Scientist: The target is a glutaredoxin family protein from Acidobacteriota: MTLPEVVIYSKPECCLCDQAEEQLKRLQARHKFVLRKINILEDLAAYRALKDEIPVIFVNGRKAFKYRLDEKQFVRLLEAD

The starting antibody Fv, numbered sequentially along each chain, is: VH: QVQLVQSGAEVKKPGSSVKVSCKASGGTRGLYLFSWVRQAPGQGLEWMGWIVLHNGKTNYAQKFQGRVIITADESSNTAYMELNSLKSEDTAVYYCAKHKIVEPDPIILLIFTDDIIWGQGTMVTVSS VL: DIVLTQTPLSLPVSLGDQASISCRSSQSLDDDDELTELHWYLQKPGQSPKLLIYKVSKRASGVPDRFSGSGSGTDFTLKISRVEAEDLGVYFCSQQDSSNRETFGAGTKLELK

Computed backbone of the complex, before any changes:
């Protein structure tokens, strides 16, 4: 069984993005998942789709959070099918 | 360690149809898109279309519109490409490829280009 | 559909040479009406294509830094700073438009002189 995949879309000089990424890294120390960070300034399609919602977090391809991460809900999503 | 395994080689007569399968093994999580690309002997790559596994949405290259049908079975993580009214110029290796995707909303797909995984290819020979 | 024109179609080299392959699109790939991304693949005989460069200039995992991509608008380039034997094969550019439809260039065969 493969690990859950978590993608965070972010940009530089974004305090909320830094906070969300740091939360995810701390959670990754205790929960198994793959974390991928995308800088929307380097991805035109992502920029146009998501620029007004960052940071936005996808769990297994589906949008789960924007702006702030809820740790209890996040762990629930990791454990769901 | 995800692998794509395609069905075996086929020899077909003109006017018939072929259906090639592409199964993702090794466990899958998330949302995926399967593409079909063919390559005639000694020729370049030619995109045929794609399917989004979870909702069945398709997109076909203009050249193949009306002759190609791409389907998928989410429960088996398998995509299928059917090409109808075969001609000798359809002789080619048919590849499937898989991308991880994210779906910001029902209309928009963001494809992870760097996550591409290719099947081994399926030779289809059309001869009389 | 967007047409990609590669030049040259055949590129004879000696090992250690610098190689440069051009891909020109029929329409600008960074026009606001067309959200397209340009990619580069290498295909060796009997193998599936392998991604080298995606989104113009980003190297795929495991691709050596002697490969670089650049370009904008209609003109894109793949460069190999020092050709090695494992680099021989056919190079394809490709693009995906805003509806994620894909087209490929005809290929450039990198071969020994």
């Amino acid at each position: 069984m493969t690990l859950p995949e978590v993608v965070i879309y972010s940009k530089p000089e974004c305090c909320l993005c830094d906070q969300a990424e740091e939360q995810l890294k701390r959670l990754q120390a205790r929960h198994k998942f793959v974390l991928r960070k995308i800088n929307i300034l380097e991805d035109l399609a992502a920029y146009r789709a998501l620029k007004d919602e960052i940071p936005v977090i996808f769990v297994n391809g589906r949008k789960a959070f924007k702006y702030r991460l809820d740790e209890k809900q996040f762990v629930r999503l990791l454990e769901a099918d | 360690q995800v692998q794509l395994v395609q069905s075996g080689a086929e020899v077909k007569k003109p006017g018939s149809s072929v259906k090639v399968s592409c199964k993702a093994s090794g466990g899958t999580r998330g949302l995926y898109l399967f593409s079909w690309v063919r390559q005639a002997p000694g020729q370049g790559l030619e995109w045929m279309g794609w399917i989004v596994l979870h909702n069945g949405k398709t997109n076909y290259a203009q050249k193949f519109q009306g002759r190609v049908i791409i389907t998928a079975d989410e429960s088996s993580n398998t995509a299928y490409m059917e090409l109808n009214s075969l001609k000798s110029e359809d002789t080619a290796v048919y590849y499937c490829a898989k991308h991880k995707i994210v779906e910001p909303d029902p209309i928009i797909l963001l494809i992870f280009t760097d996550d591409i995984i290719w099947g081994q290819g399926t030779m289809v020979t059309v001869s009389s | 559909d967007i047409v990609l024109t590669q030049t040259p179609l055949s590129l004879p080299v000696s090992l250690g040479d610098q190689a440069s392959i051009s891909c020109r699109s029929s329409q600008s790939l960074d026009d606001d009406d067309e959200l397209t991304e340009l990619h580069w693949y290498l295909q060796k005989p009997g193998q599936s294509p392998k991604l080298l460069i995606y989104k113009v200039s980003k190297r795929a995992s495991g691709v050596p830094d002697r490969f670089s991509g650049s370009g904008s608008g209609t003109d894109f380039t793949l460069k190999i700073s020092r050709v090695e034997a494992e680099d021989l094969g056919v190079y394809f550019c490709s693009q995906q438009d805003s509806s994620n439809r894909e087209t490929f260039g005809a290929g450039t065969k990198l071969e020994l002189k």

Colleague: All structures and outcomes here come from computation, not measurement.

Scientist: In the heavy chain's CDR-H3, H:Val102 rests against target Tyr9, Phe58 and Gly61. Is H:V102H likely to strengthen binding?

Colleague: No, it probably weakens it. The mutant has no reliable pose, but I would infer that a larger, polar ring fits this largely hydrophobic patch poorly.

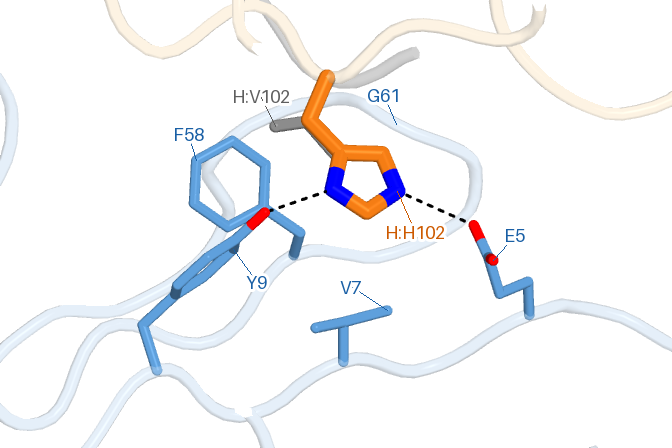
H:V102H near target Tyr9, Phe58 and Gly61, with the old side chain gray, the new one orange and the target's residues blue. Throughout, dashed lines are the polar contacts of just the one model drawn; some don't hold up in repeat predictions, and the text doesn't count them.

Scientist: Take H:G30L, H:F112N and, in the light chain, L:L35V together. H:Gly30 grazes target Asn60, H:Phe112 has no lasting contact, and L:Leu35 lies against target Arg48. Is complex formation favoured or disfavoured?

Colleague: Strongly disfavoured, in the prediction. The complex cannot be placed with confidence, and the loss cannot be assigned to any one substitution.

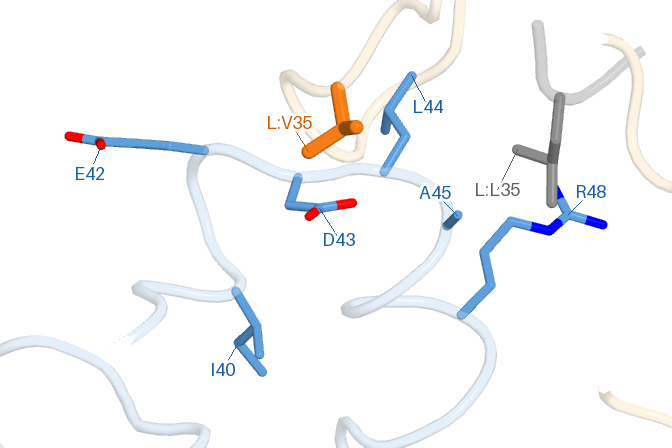
L:L35V, laid onto the earlier design's pose, near target Leu44, Ala45 and Arg48.

Scientist: H:Ile108, in CDR-H3, has no persistent contact with the target. I claim H:I108D binds about as well as the working design. True or false?

Colleague: False; it is predicted to bind far worse, with no dependable pose. The contacts don't explain that, though a charge in this hydrophobic stretch might upset the loop's shape.

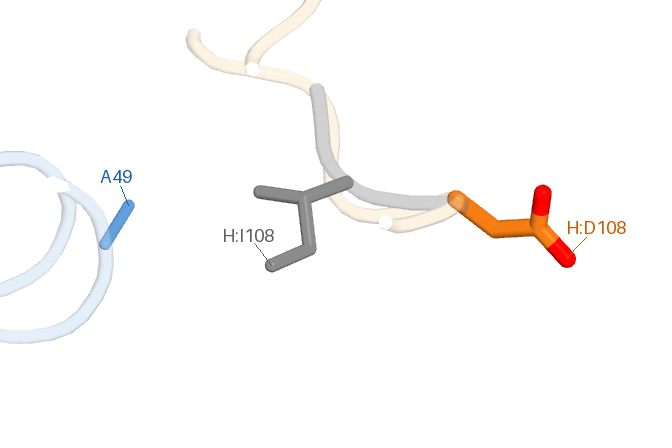
H:I108D near target Ala49.

Scientist: What verdict would you give H:G30S alone? That is the CDR-H1 glycine grazing target Asn60.

Colleague: Favourable; predicted binding goes up, and this becomes the working design. The serine lightly touches target Glu5, Asn60 and Gly61. H:Ile108 now meets target Ala49, while H:Arg29 loses its hydrogen bond to the backbone of target Thr2. A small polar side chain may suit these polar neighbours and steady the loop.

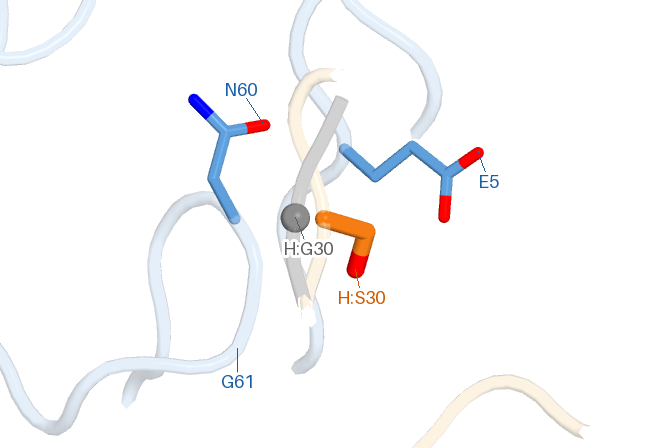
H:G30S near target Glu5, Asn60 and Gly61.

Scientist: With H:V102Y replacing the valine that sits on target Tyr9, Phe58 and Gly61, would the binder hold on more firmly?

Colleague: No, much less firmly, by the prediction, and the pose is uncertain. Both histidine and tyrosine do worse here, which suggests room for a compact side chain but not for an aromatic ring.

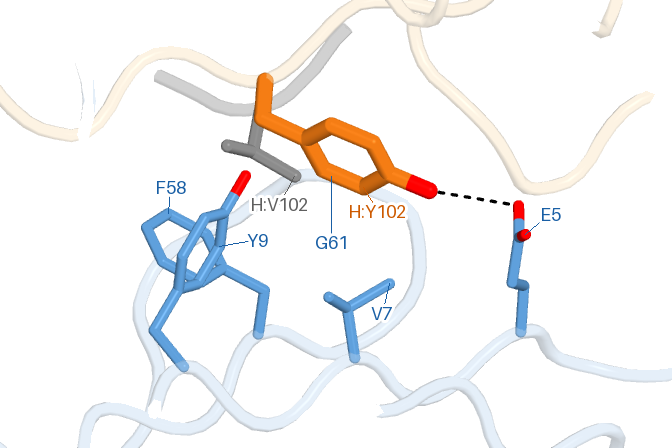
H:V102Y near target Tyr9, Phe58 and Gly61.

Scientist: H:Pro104 in CDR-H3 contacts target Leu50 and Phe58, and its backbone hydrogen-bonds to target Lys63. Should H:P104F strengthen binding?

Colleague: No, it is probably neutral, so the proline stays. Phenylalanine packs against all those residues but loses the hydrogen bond. The loop also shifts: H:Ile107 takes over target Ala49 from H:Ile108, and H:Leu109 takes over target Tyr9 and Ala45 from H:Leu110. Gains and losses may cancel.

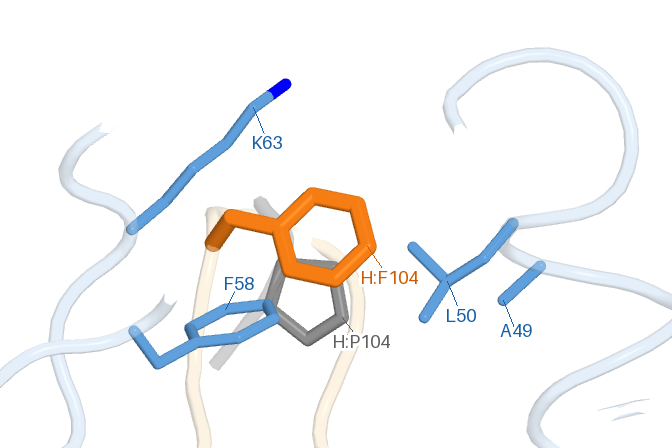
H:P104F near target Leu50, Phe58 and Lys63.

Scientist: And does H:P104A, replacing that same proline on target Leu50 and Phe58, favour or disfavour the complex?

Colleague: It is predicted to favour it, and the working design takes the alanine. It only brushes target Leu50 and Phe58, and the loop shifts as it does with phenylalanine, so the shift alone cannot explain the gain. Perhaps removing proline lets the loop settle, while a bulky replacement cancels the benefit.

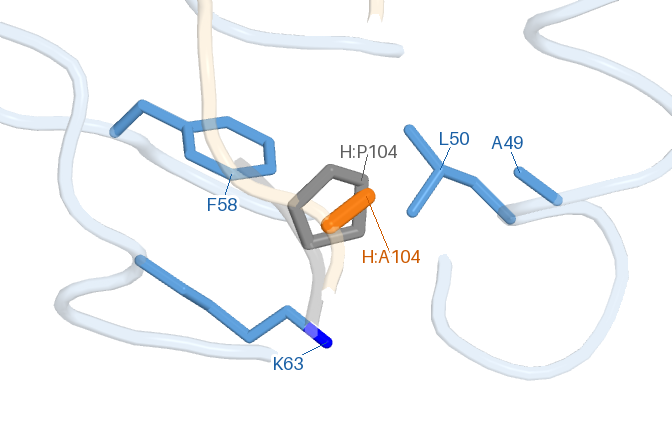
H:P104A near target Leu50, Phe58 and Lys63.

Scientist: H:Leu31 in CDR-H1 lies across target Gly61 and Arg62. Suppose I say H:L31V leaves binding about equal. True or false?

Colleague: False; modelled binding is worse. Valine keeps target Gly61 but loses Arg62, probably because it is too short to reach. L:Glu37 also loses a hydrogen bond to the backbone of target Leu44.

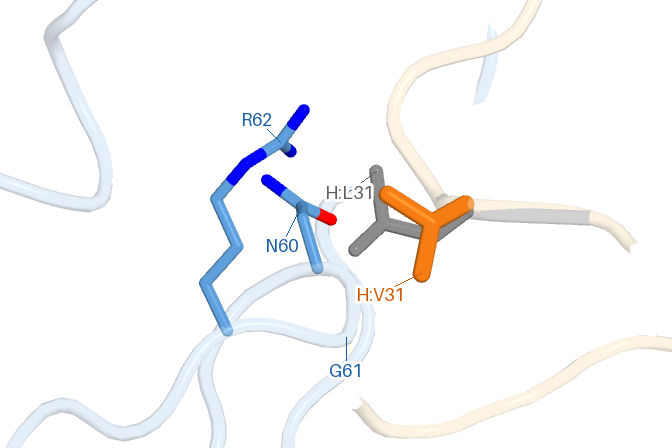
H:L31V near target Asn60, Gly61 and Arg62.

Scientist: H:Leu109 in CDR-H3 now nestles among target Tyr9, Ala45, Ala46, Ala49 and Leu50. What is your verdict on H:L109F?

Colleague: Very unfavourable; predicted binding falls sharply. The ring keeps those partners except Ala49. H:Val102 gains packing on target Val7 and H:Ala104 on target Phe58, but L:Glu37 loses hydrogen bonds to the backbone of target Leu44 and Ala45, and L:Lys55 stops packing against target Asp43. The extra bulk may lever the target's helix away from the light chain.

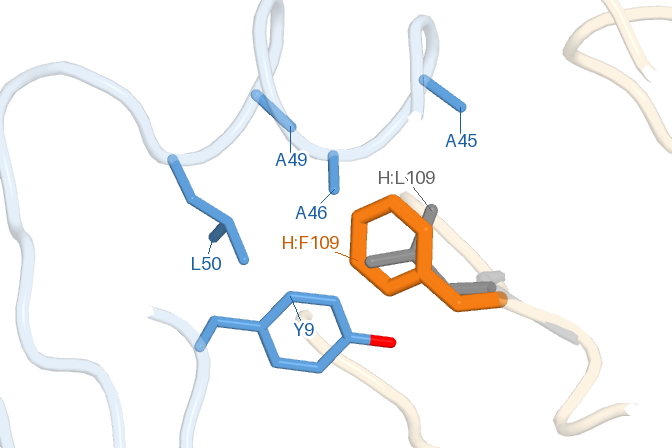
H:L109F among target Tyr9, Ala45, Ala46, Ala49 and Leu50.

Scientist: In CDR-L1, the backbone of L:Asp32 hydrogen-bonds to target Arg48. Would L:D32T give a firmer hold?

Colleague: No, the expected hold is about as firm as before, and the aspartate stays. Threonine makes the same backbone bond, which probably explains why the side chain matters little.

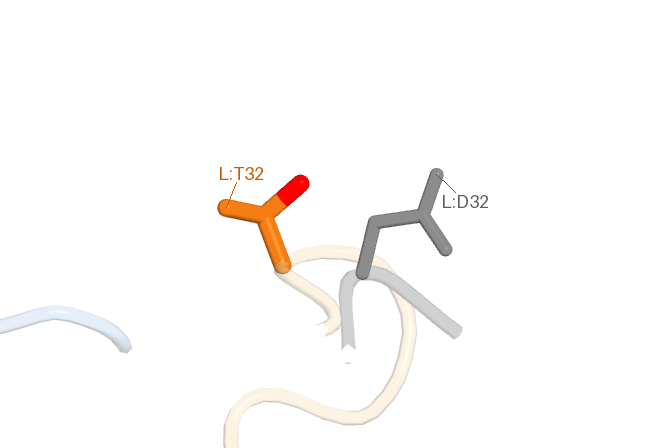
L:D32T, with no target residue close enough to be drawn.

Scientist: H:Ile101 in CDR-H3 only skims target Gly61. Is H:I101T likely to improve binding?

Colleague: No, it probably weakens it. Threonine skims the same glycine, so the contacts offer no explanation. Isoleucine may help support the loop from within the antibody.

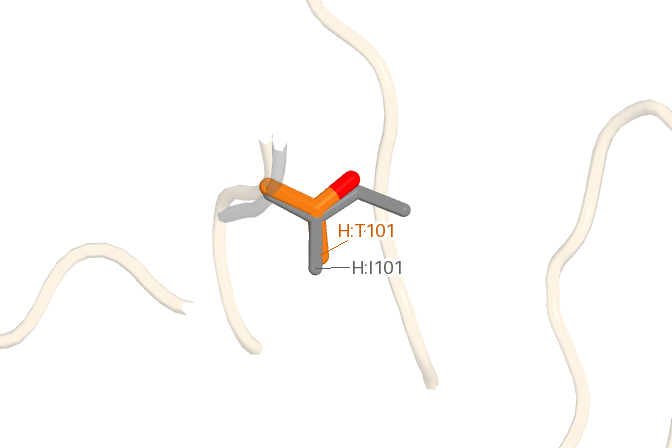
H:I101T, with no target residue near enough to be shown.

Scientist: H:His54 in CDR-H2 makes faint contact with target Arg62. Is complex formation favoured or disfavoured by H:H54L?

Colleague: Neither, as modelled, so the histidine remains. Leucine touches the arginine just as faintly, suggesting a peripheral position. H:Thr28 gains packing and a hydrogen bond with target Glu5, and H:Arg29 a backbone bond with target Leu3. These may be offset by H:Leu31 losing target Arg62 and L:Glu37 losing its bond to target Leu44.

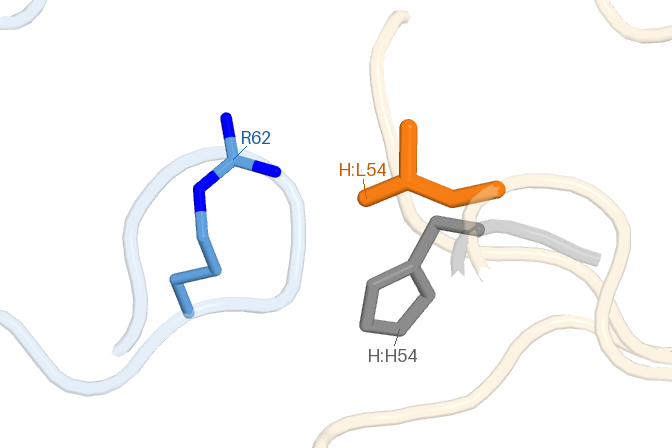
H:H54L near target Arg62.

Scientist: Now combine H:H54R, H:I111V and H:D114G. The histidine skims target Arg62, H:Ile111 rests on target Val7, and H:Asp114 forms a salt bridge with target Arg36 while lying near target Glu5. True or false: this mutant and the working design bind about equally?

Colleague: False; it is predicted to bind worse. H:Arg54 presses a positive charge against target Arg62, H:Val111 only grazes target Tyr9 and Ile38, and H:Gly114 loses the salt bridge. H:Thr113 also loses its hydrogen bond to target Arg36, and H:Leu31 its packing on target Arg62. Repulsion and lost contacts are both plausible causes, but the substitutions cannot be separated.

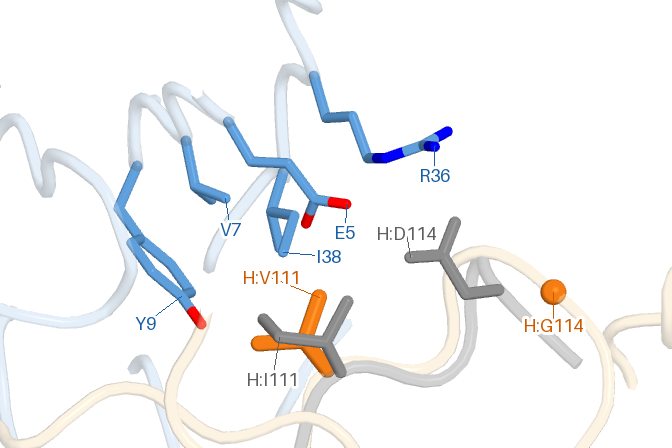
H:I111V and H:D114G near target Glu5, Val7, Tyr9, Arg36 and Ile38.

Scientist: L:Lys55 in CDR-L2 lies against target Asp43 and forms a salt bridge with it. How would you judge L:K55R?

Colleague: Unfavourable; computed binding goes down. Arginine keeps both interactions, so the cause is unclear. H:Ala104 gains packing on target Phe58 and L:Leu35 on target Ala45, while H:Leu109 loses target Ala49. The larger charged group may nudge the fit.

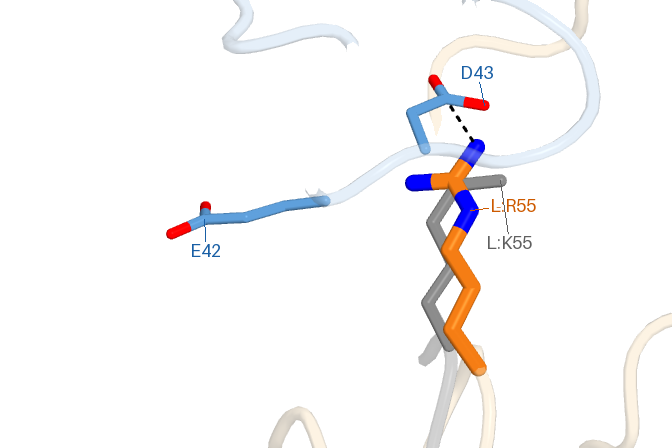
L:K55R near target Glu42 and Asp43.

Scientist: Consider H:T28I, H:K100Y and L:L35I together. H:Thr28 has no regular contact, H:Lys100 forms a salt bridge with target Glu5 but sits near the positive target Arg36, and L:Leu35 lies against target Leu44 and Arg48. Would this mutant hold on more firmly?

Colleague: Yes, it is expected to, and it becomes the working design. H:Ile28 packs against target Glu5, H:Tyr100 brushes target Glu5 and Arg36, and L:Ile35 lightly touches target Leu44, Ala45 and Arg48. H:Ser30 settles against target Asn60, and H:Asp114 no longer lies close to target Glu5, though H:Leu109 loses target Ala49 and L:Glu37 its bond to target Leu44. New packing and less repulsion may outweigh the lost salt bridge, but no single substitution can take the credit.

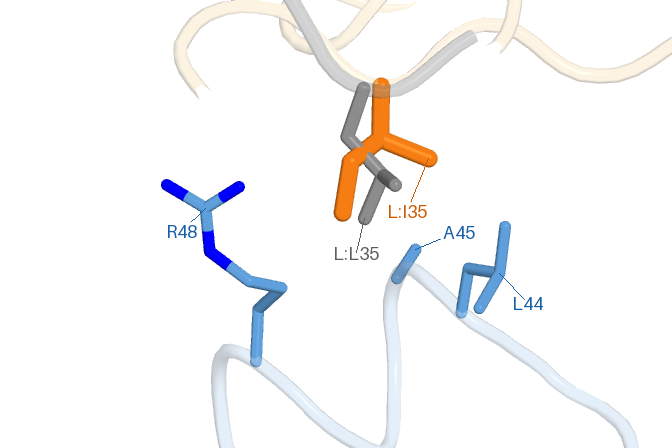
L:L35I near target Leu44, Ala45 and Arg48.

Scientist: What about H:I111L, H:T113I and L:E37Y? H:Ile111 skims target Glu5, Val7, Tyr9 and Arg36, H:Thr113 hydrogen-bonds to target Arg36, and L:Glu37 sits near the like-charged target Asp43. Is binding likely to strengthen?

Colleague: No, it probably weakens. L:Tyr37 hydrogen-bonds to target Asp43 and the backbone of Leu44 and Ala45, and H:Ser30 and H:Leu31 gain bonds to target Asn60. But H:Leu111 and H:Ile113 make no lasting contact, H:Ile107 loses target Ala49, H:Leu109 loses target Tyr9, and H:Arg29 loses a bond to target Leu78. The CDR-H3 losses may outweigh the gains, though the tyrosine's own effect is unknown.

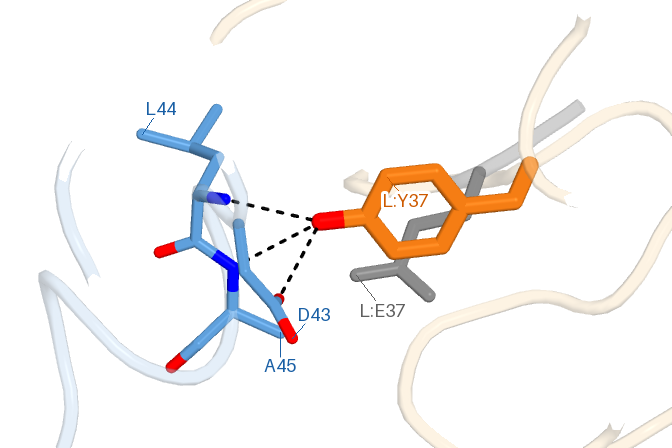
L:E37Y near target Asp43, Leu44 and Ala45.

Scientist: Which design comes out best overall?

Colleague: The one carrying H:T28I, H:G30S, H:K100Y, H:P104A and L:L35I. It is predicted to bind far better than the start, with moderate confidence in its interface: VH: QVQLVQSGAEVKKPGSSVKVSCKASGGIRSLYLFSWVRQAPGQGLEWMGWIVLHNGKTNYAQKFQGRVIITADESSNTAYMELNSLKSEDTAVYYCAKHYIVEADPIILLIFTDDIIWGQGTMVTVSS VL: DIVLTQTPLSLPVSLGDQASISCRSSQSLDDDDEITELHWYLQKPGQSPKLLIYKVSKRASGVPDRFSGSGSGTDFTLKISRVEAEDLGVYFCSQQDSSNRETFGAGTKLELK

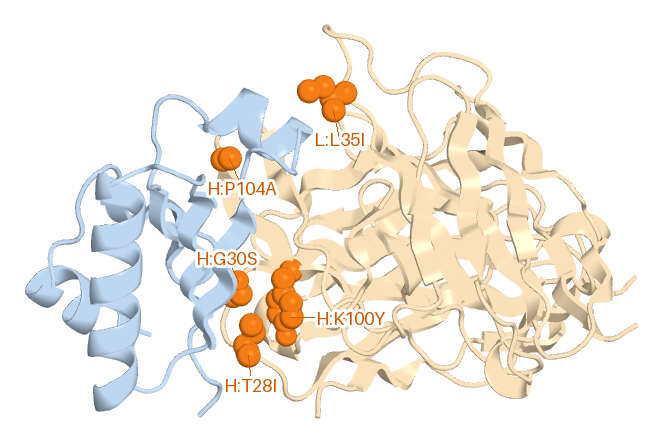
The whole final complex, with the target pale blue, the binder pale orange and side chains that differ from the start as orange spheres.

Scientist: So what does this target want from a binder?

Colleague: The predictions favour nonpolar, non-aromatic side chains at the centre: H:Val102 on target Tyr9, Phe58 and Gly61, and H:Leu109 between target Tyr9 and the helix bearing Ala45 and Leu50. Nearby, they prefer a small H:Ala104 and hydrophobic H:Ile101 and H:Ile108. In CDR-H1, they favour a small polar H:Ser30 beside target Glu5 and Asn60, and H:Leu31 long enough to reach target Arg62.

Polar contacts surround that core in the best model. H:Arg29 pairs backbones with target Leu3 and Glu5, as H:Glu103 does with target Gly61. H:Thr113 and H:Asp115 engage target Arg36, while L:Lys55 and L:Lys58 form salt bridges with target Asp43 and Glu42.

The predictions argue against aromatic rings at H:102 and H:109, aspartate at H:108, threonine at H:101, valine at H:31 and arginine at L:55. More tentatively, since the evidence comes from combined substitutions, they favour keeping target Arg36's polar partners and avoiding a positive charge beside target Arg62.